# A helical minibinder against a Bacillus phage related protein

## The starting design

The target is a phage related protein from Bacillus, possibly a single domain of it.

Target sequence: MIKIELINAKGEKETHTQSFINTRKFRSVLEFAAKVEDESNPLSELEQLDEMIMLVANLFDTDAVTFDTILDGVEGSKIAEVLQEIIGDVVGQKETQVQKEENRTELKKTVAKKKK

Starting binder: NNKKIIKILKRVYLKLMIILVRFDIRMYKRKAKKGNKGAKKEIKELEEELAELEEELEEVEAQ

Predicted structure:
């Protein structure tokens, strides 16, 4: 689960959550990381930030979370911290999932080898 | 294979966090030039965080 707090046009806090991160959404995180590593087409600092905002907006299914609502609803001094938390949660949850699947796979192989 | 995937995920995480921390450092450096008294403390803390992230990335790449 990831969440974001936005300040809406009325100055009120809104909290939005996204429980399920599908493979397409996760793939977009990996694609951005690959783009940043591509020295043949370097991104400027502003381009990197803008693409990360768009990436995070697309993690949420709700139309209330968009590139523009993040730009308007998150303080400039907090935007990097907000993006860090959300991206970190998505990648960390995936890493934990992969580790659990590896442990189950190794356990199944050990049990199968001990059968007589 | 899953150990390679976990290494890739850690590498992705660290690279993206480094980008965001560097963005904050540049933002607070601009605030410090404008006379913001708290910005120097924030810069010091962020540079420490950046150094930790860069060290972790170096460790992951050495695996």
């Amino acid at each position: 689960m990831i969440k974001i707090e936005l300040i809406n046009a009325k100055g009120e806090k809104e909290t939005h959550t996204q429980s399920f991160i599908n493979t397409r959404k996760f793939r977009s995180v990996l694609e951005f990381a690959a783009k940043v590593e591509d020295e043949s087409n370097p991104l400027s600092e502003l381009e990197q930030l803008d693409e990360m905002i768009m990436l995070v907006a697309n993690l949420f299914d709700t139309d209330a979370v968009t590139f523009d609502t993040i730009l308007d609803g998150v303080e400039g001094s907090k935007i990097a911290e907000v993006l860090q938390e959300i991206i970190g949660d998505v990648v960390g949850q995936k890493e934990t999932q992969v580790q659990k699947e590896e442990n189950r796979t190794e356990l199944k192989k050990t049990v199968a080898k001990k059968k007589k | 294979n899953n150990k390679k995937i976990i290494k890739i995920l850690k590498r992705v995480y660290l690279k993206l966090m480094i980008i965001l921390v560097r963005f904050d450092i540049r933002m607070y450096k601009r605030k410090a030039k404008k006379g913001n008294k708290g910005a120097k403390k924030e810069i010091k803390e962020l540079e420490e965080e950046l150094a930790e992230l860069e060290e972790e990335l170096e460790e992951v790449e050495a695996q």

The 63-residue binder lays its first helix across a mostly helical site. Its N-terminal end meets target Val98 and Glu102, its middle presents Leu9, Val12, Leu16, Ile19 and Leu20 to a largely nonpolar surface, and its far end reaches target Glu45 and Ser77. All structures and changes in binding described here come from computation, not measurement.

## The first helix and its flanks

Round 1 replaces binder Arg11 with Ala and Asp24 with Ser, and is predicted to diminish binding. Ala11 cannot keep the salt bridge to target Glu37, while position 24 only grazes target Ala80 before and after. The lost charge pair is the likelier cause.

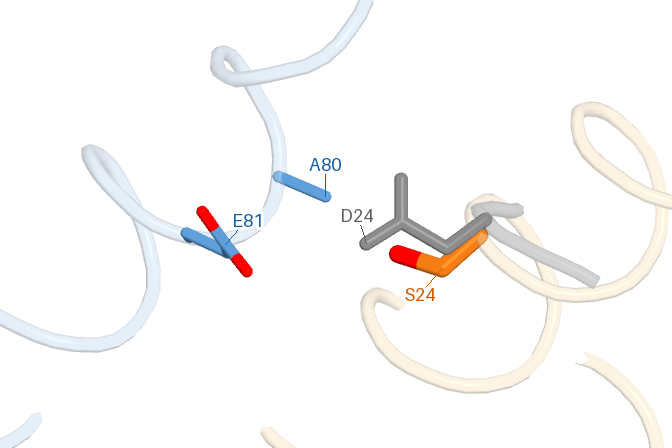
Asp24 to Ser beside target Ala80 and Glu81, with the old side chain gray, the new one orange and target residues blue. The close-ups each come from a single predicted structure, whose polar contacts are dashed; the discussion ignores those that don't recur across predictions.

In round 2, Ile5 to Asp, Arg11 to Pro and Val21 to Ile are predicted to diminish binding sharply. The binder has no reliable placement. Asp brings charge where Ile5 touched target Val98, and proline both removes the Arg11 salt bridge and tends to disrupt helices.

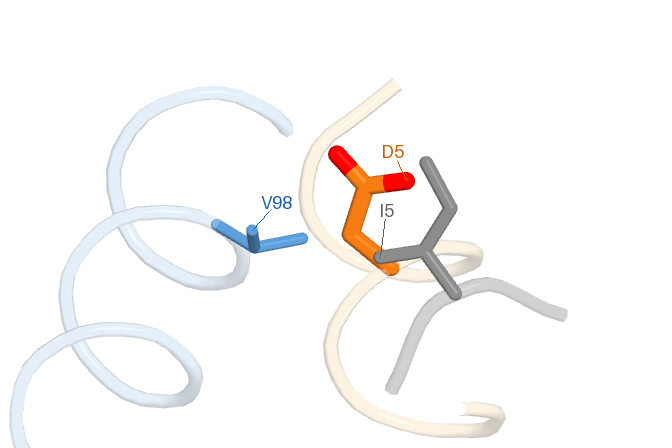
Ile5 to Asp near target Val98, overlaid on the parent's pose.

Round 3 combines Leu9 to Phe, Val12 to Ile, Ile19 to Val and Lys31 to Arg, and predicted binding falls steeply. No dependable pose emerges. The first three reshape side chains lying against target Phe26, Leu30 and Val36, respectively, so greasiness alone may not suffice.

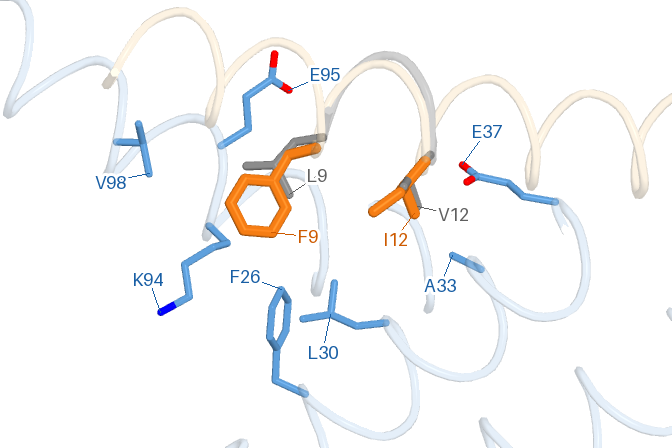
Leu9 to Phe and Val12 to Ile among target Phe26, Leu30, Ala33 and Glu95.

Ile6 to Thr, Leu9 to His, Lys10 to Asp and Arg11 to Lys, in round 4, are expected to diminish binding greatly. The pose becomes uncertain. Plausibly, the polar groups at 6 and 9 suit target Val98 and Phe26 poorly, and Asp10 repels target Glu95.

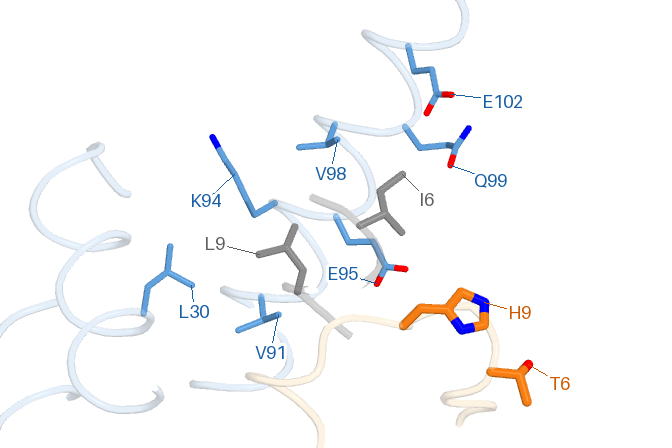
Leu9 to His and Ile6 to Thr near target Val91, Glu95 and Val98, overlaid on the parent's pose.

## The two ends of the interface

Round 5 introduces Ile6 to Leu and Met27 to Tyr, which are predicted to boost binding. Leu6 keeps target Glu95 and Val98 but leaves Gln99. Where Met27 simply touched target Ser77, Tyr27 also covers Gly76 and hydrogen bonds to the Ser77 backbone, and binder Phe23 gains target Ile79. This fuller grip on the loop may explain the gain, although neither replacement is tested alone. The variant becomes the parent sequence.

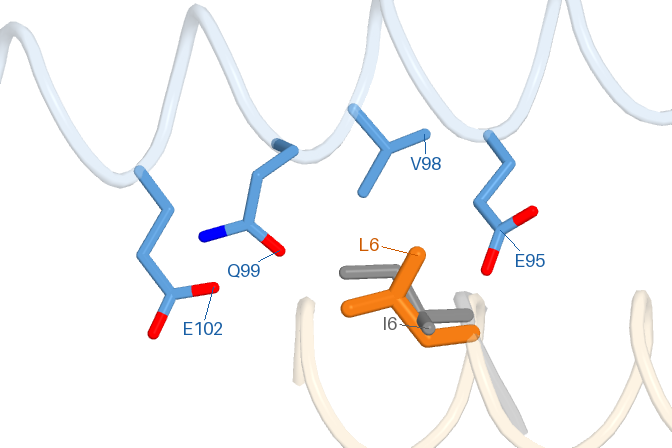
Ile6 to Leu beside target Glu95, Val98 and Gln99.

With Asn2 to Arg and Met17 to Leu, round 6 is predicted to diminish binding. Arg2 adds target Glu102 to its contact with Val98, but Leu17 retains only target Gln84, losing Ile87. Methionine's longer reach may matter here. The parent sequence stands.

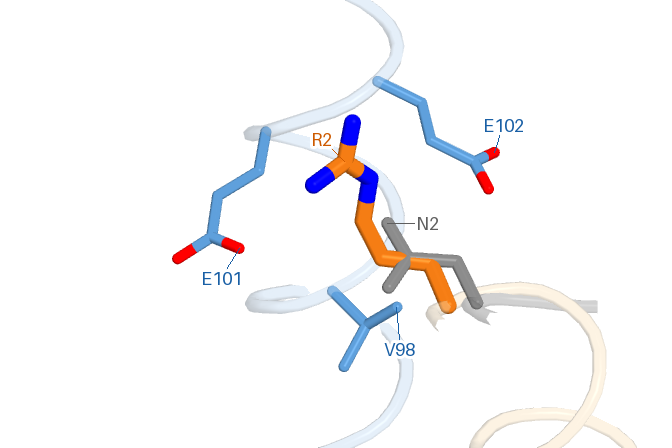
Asn2 to Arg near target Val98, Glu101 and Glu102.

## The central nonpolar face

Round 7 changes Ile19 and Leu20 to Asn, for a large predicted loss of binding. The model finds no convincing pose. The original pair touches target Val36, Met52 and Leu83, surfaces that probably offer amides few hydrogen-bond partners.

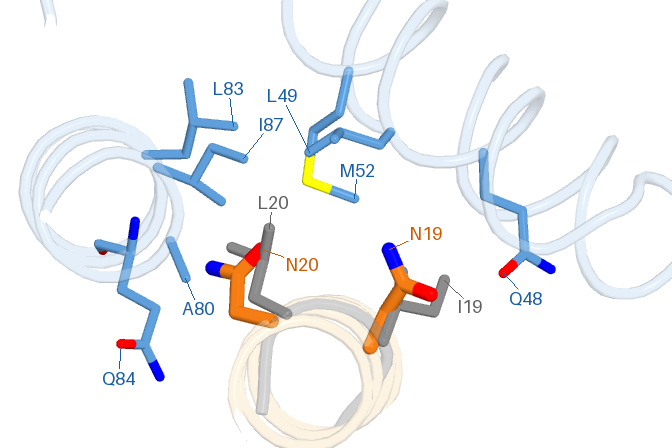
Leu20 to Asn and Ile19 to Asn near target Gln48, Met52 and Leu83, overlaid on the parent's pose.

In round 8, Leu9 to Trp, Tyr13 to Met, Ile19 to Leu and Leu20 to Met are predicted to diminish binding severely. Placement is again unreliable. All four remain hydrophobic, which points to shape; Trp9, for example, may crowd target Phe26.

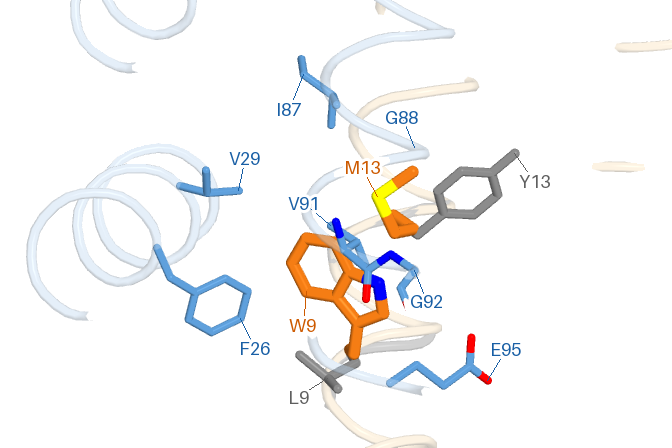
Leu9 to Trp and Tyr13 to Met near target Phe26, Gly88 and Val91, overlaid on the parent's pose.

Arg11 to Lys, Leu16 to Gln and Leu20 to Tyr make up round 9, and expected binding drops markedly. The binder's position is unresolved. Gln would put a polar group against target Phe32 and Ile87, and Tyr may be too bulky beside target Met52 and Leu83.

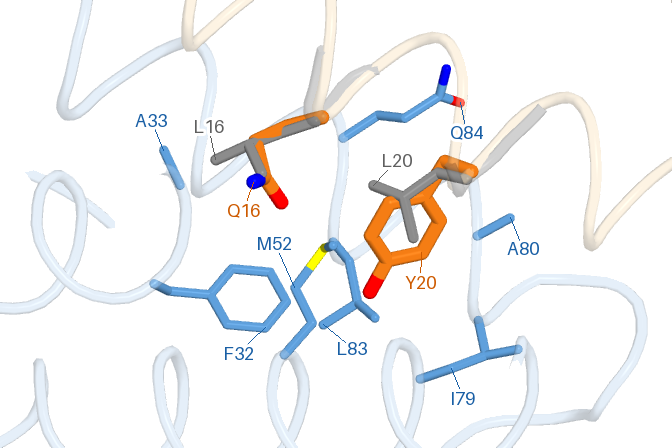
Leu20 to Tyr and Leu16 to Gln near target Phe32, Met52 and Leu83, overlaid on the parent's pose.

Round 10, with Arg11 to Lys, Tyr13 to Thr and Tyr28 to Leu, is predicted to diminish binding greatly. No trustworthy pose results. Thr may be too short to cover target Gly88 as Tyr13 does, though the shorter Lys11 could also pair less well with target Glu37.

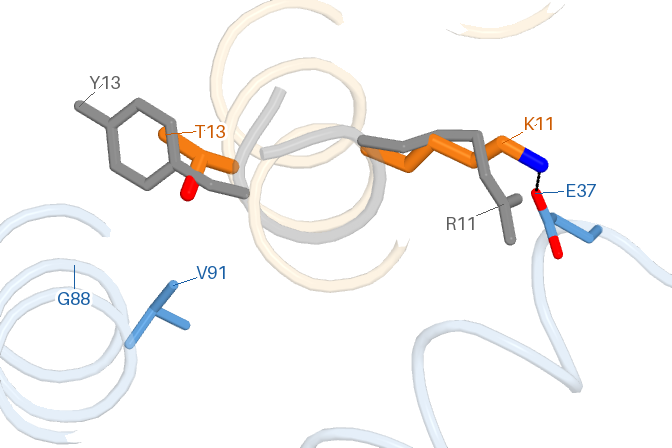
Tyr13 to Thr and Arg11 to Lys near target Glu37, Gly88 and Val91.

Round 11 makes Asn2 to Ile and Leu9 to Asn, and predicted binding is much diminished. Asn9 touches target Val91 instead of Phe26, Lys94 and Glu95, while binder positions 2, 5 and 6 all lose target Val98. This suggests that Leu9 helps seat the N-terminal end.

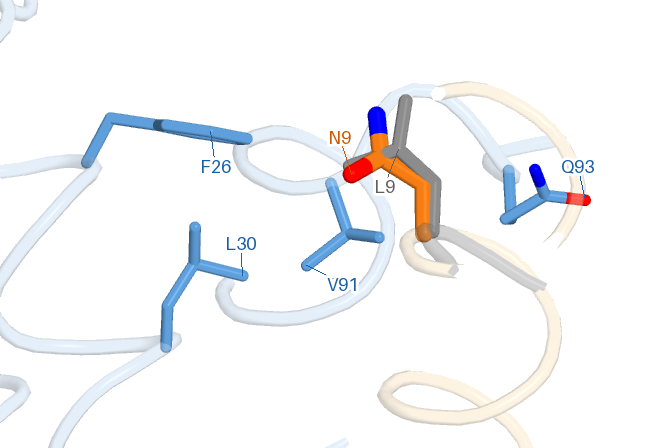
Leu9 to Asn near target Phe26 and Val91, with the old binder overlaid on the new pose.

For round 12, Leu6 to Glu, Val12 to Pro, Leu16 to Ile and Asp24 to Glu are predicted to diminish binding heavily. The pose is left in doubt. Pro12 may distort the helix over target Leu30 and Ala33, and Glu6 would face the like charge of target Glu95.

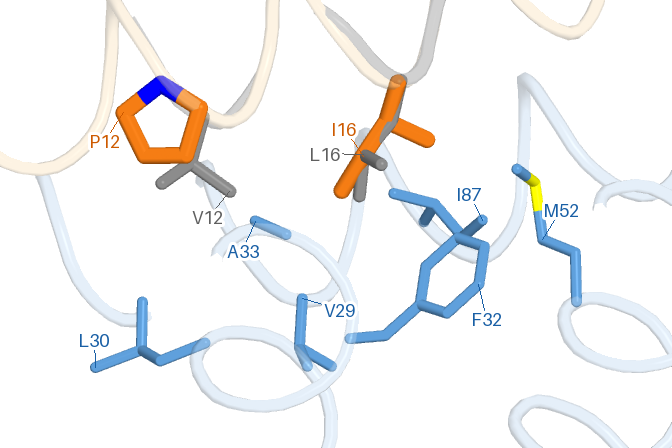
Leu16 to Ile and Val12 to Pro near target Leu30, Phe32 and Ala33, overlaid on the parent's pose.

Round 13 brings Asn2 to His, Leu16 to Ile, Phe23 to Ile and Glu42 to Lys, together predicted to boost binding. His2 extends from target Val98 to Glu101 and Glu102. Ile23 keeps target Leu49 and trades Ile79 for Glu45, with a backbone hydrogen bond. Ile16 holds target Phe32 and Ile87 but gives up Ala33 and Met52, and binder Ile19 and Leu20 also shed contacts. Lys42, on the second helix, has no persistent partner, though its charge may suit this acidic site. These mixed changes single out no cause, but show that Ile16 can be accommodated. This is the new parent sequence.

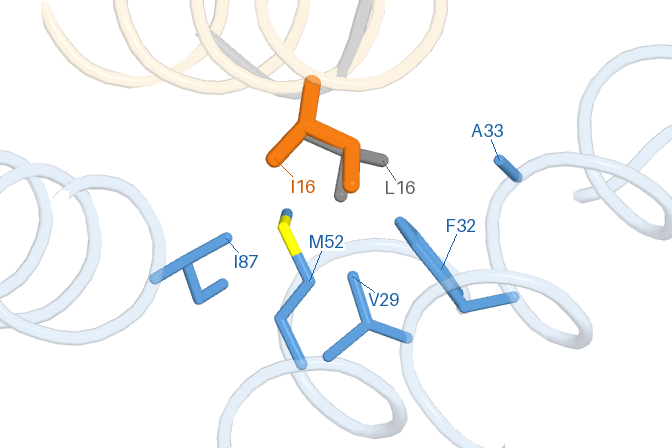
Leu16 to Ile among target Phe32, Ala33, Met52 and Ile87.

## Aromatic and charged positions at the rim

In round 14, Tyr13 to Val and Arg22 to Glu give a steep decline in predicted binding. Val13 meets target Val91 rather than Gly88, and binder Met17 loses target Ile87. Glu22 puts negative charge where Arg22 brushed target Glu45, and the Ile23 hydrogen bond disappears. Either replacement could be responsible.

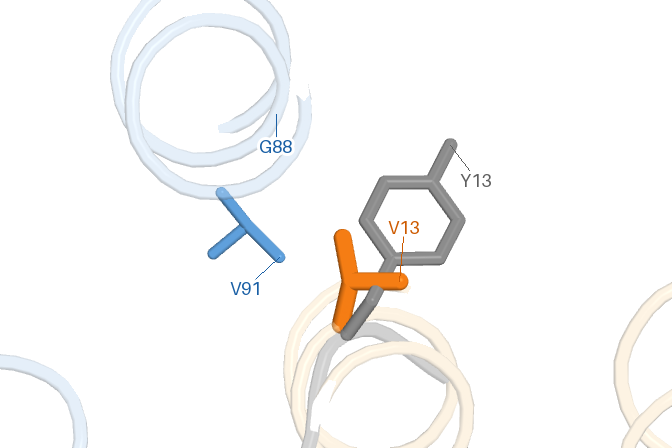
Tyr13 to Val beside target Gly88 and Val91.

Lys15 to Leu, Asp24 to Asn and Tyr28 to Trp, in round 15, are predicted to boost binding. Leu15 gives up a salt bridge to target Glu37 but still touches it and adds Ala33. Asn24 stays on target Ala80, perhaps easing repulsion from nearby Glu81, and Trp28 rests on target Ser77, which Tyr28 only skimmed. Binder Glu49 gains a hydrogen bond to target Gln84, while that of Ile23 is lost. All three replacements enter the parent sequence.

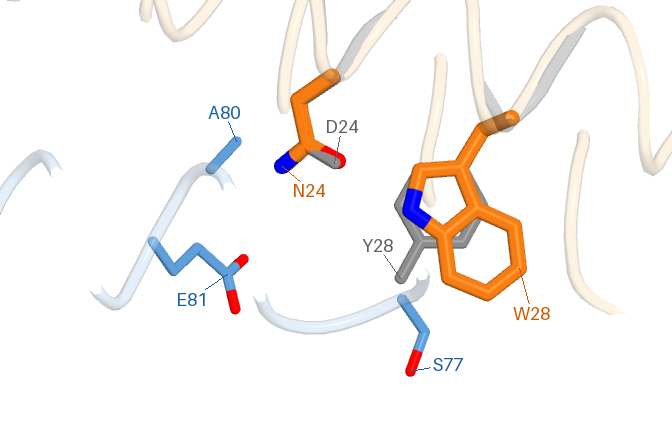
Asp24 to Asn and Tyr28 to Trp beside target Ser77, Ala80 and Glu81.

Round 16 pairs Lys10 to Glu and Tyr13 to Trp with Arg26 to Gln and Tyr27 to Trp, and is predicted to diminish binding greatly. Gln26 loses the salt bridge to target Glu45, and Trp27 the hydrogen bond to target Ser77. Trp13 shifts from target Gly88 to Val91, and Glu10 lies near acidic target Glu95. Binder Met17, Trp28 and Glu49 also lose contacts, so the cost is probably shared.

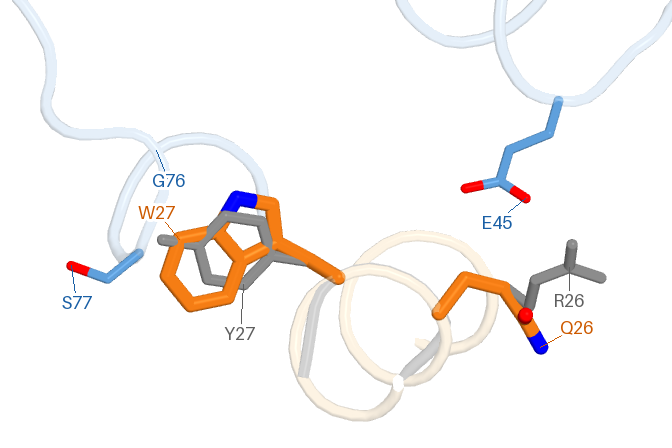
Tyr27 to Trp and Arg26 to Gln beside target Glu45, Gly76 and Ser77.

## What the target wants

The best design comes from round 15 and carries the replacements of rounds 5, 13 and 15.

Final binder: NHKKILKILKRVYLLIMIILVRINIRYWKRKAKKGNKGAKKKIKELEEELAELEEELEEVEAQ

Its predicted binding is far stronger than the starting design's, with a confidently modelled interface in which binder Lys42 now forms a salt bridge with target Glu81.

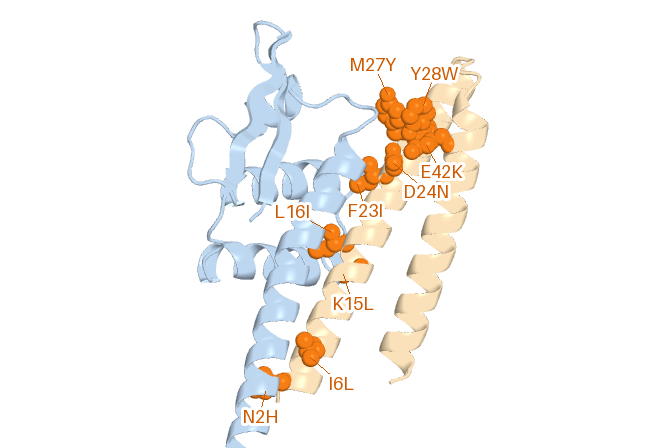
The final complex, with the target pale blue, the binder pale orange and side chains that differ from the start as orange spheres.

The predictions favor an unbroken helix with closely fitted nonpolar side chains: Leu9 on target Phe26, Val12 on Leu30 and Ala33, Ile or Leu at 16 on Phe32 and Ile87, Met17 on Ile87, Ile19 on Val36, and Leu20 on Met52 and Leu83. Binder Tyr13 covers target Gly88, and every variant replacing it, Leu9, Ile19 or Leu20 fares much worse, though always alongside other changes.

At the edges, they favor binder Arg11 and Arg26 opposite target Glu37 and Glu45, His2 and Leu6 near target Val98, and Tyr27 and Trp28 on the target's loop at Ser77, with tyrosine supplying a hydrogen bond. They argue against prolines in the binding helix, polar or oversized residues on its central face, and added negative charge beside the target's glutamates.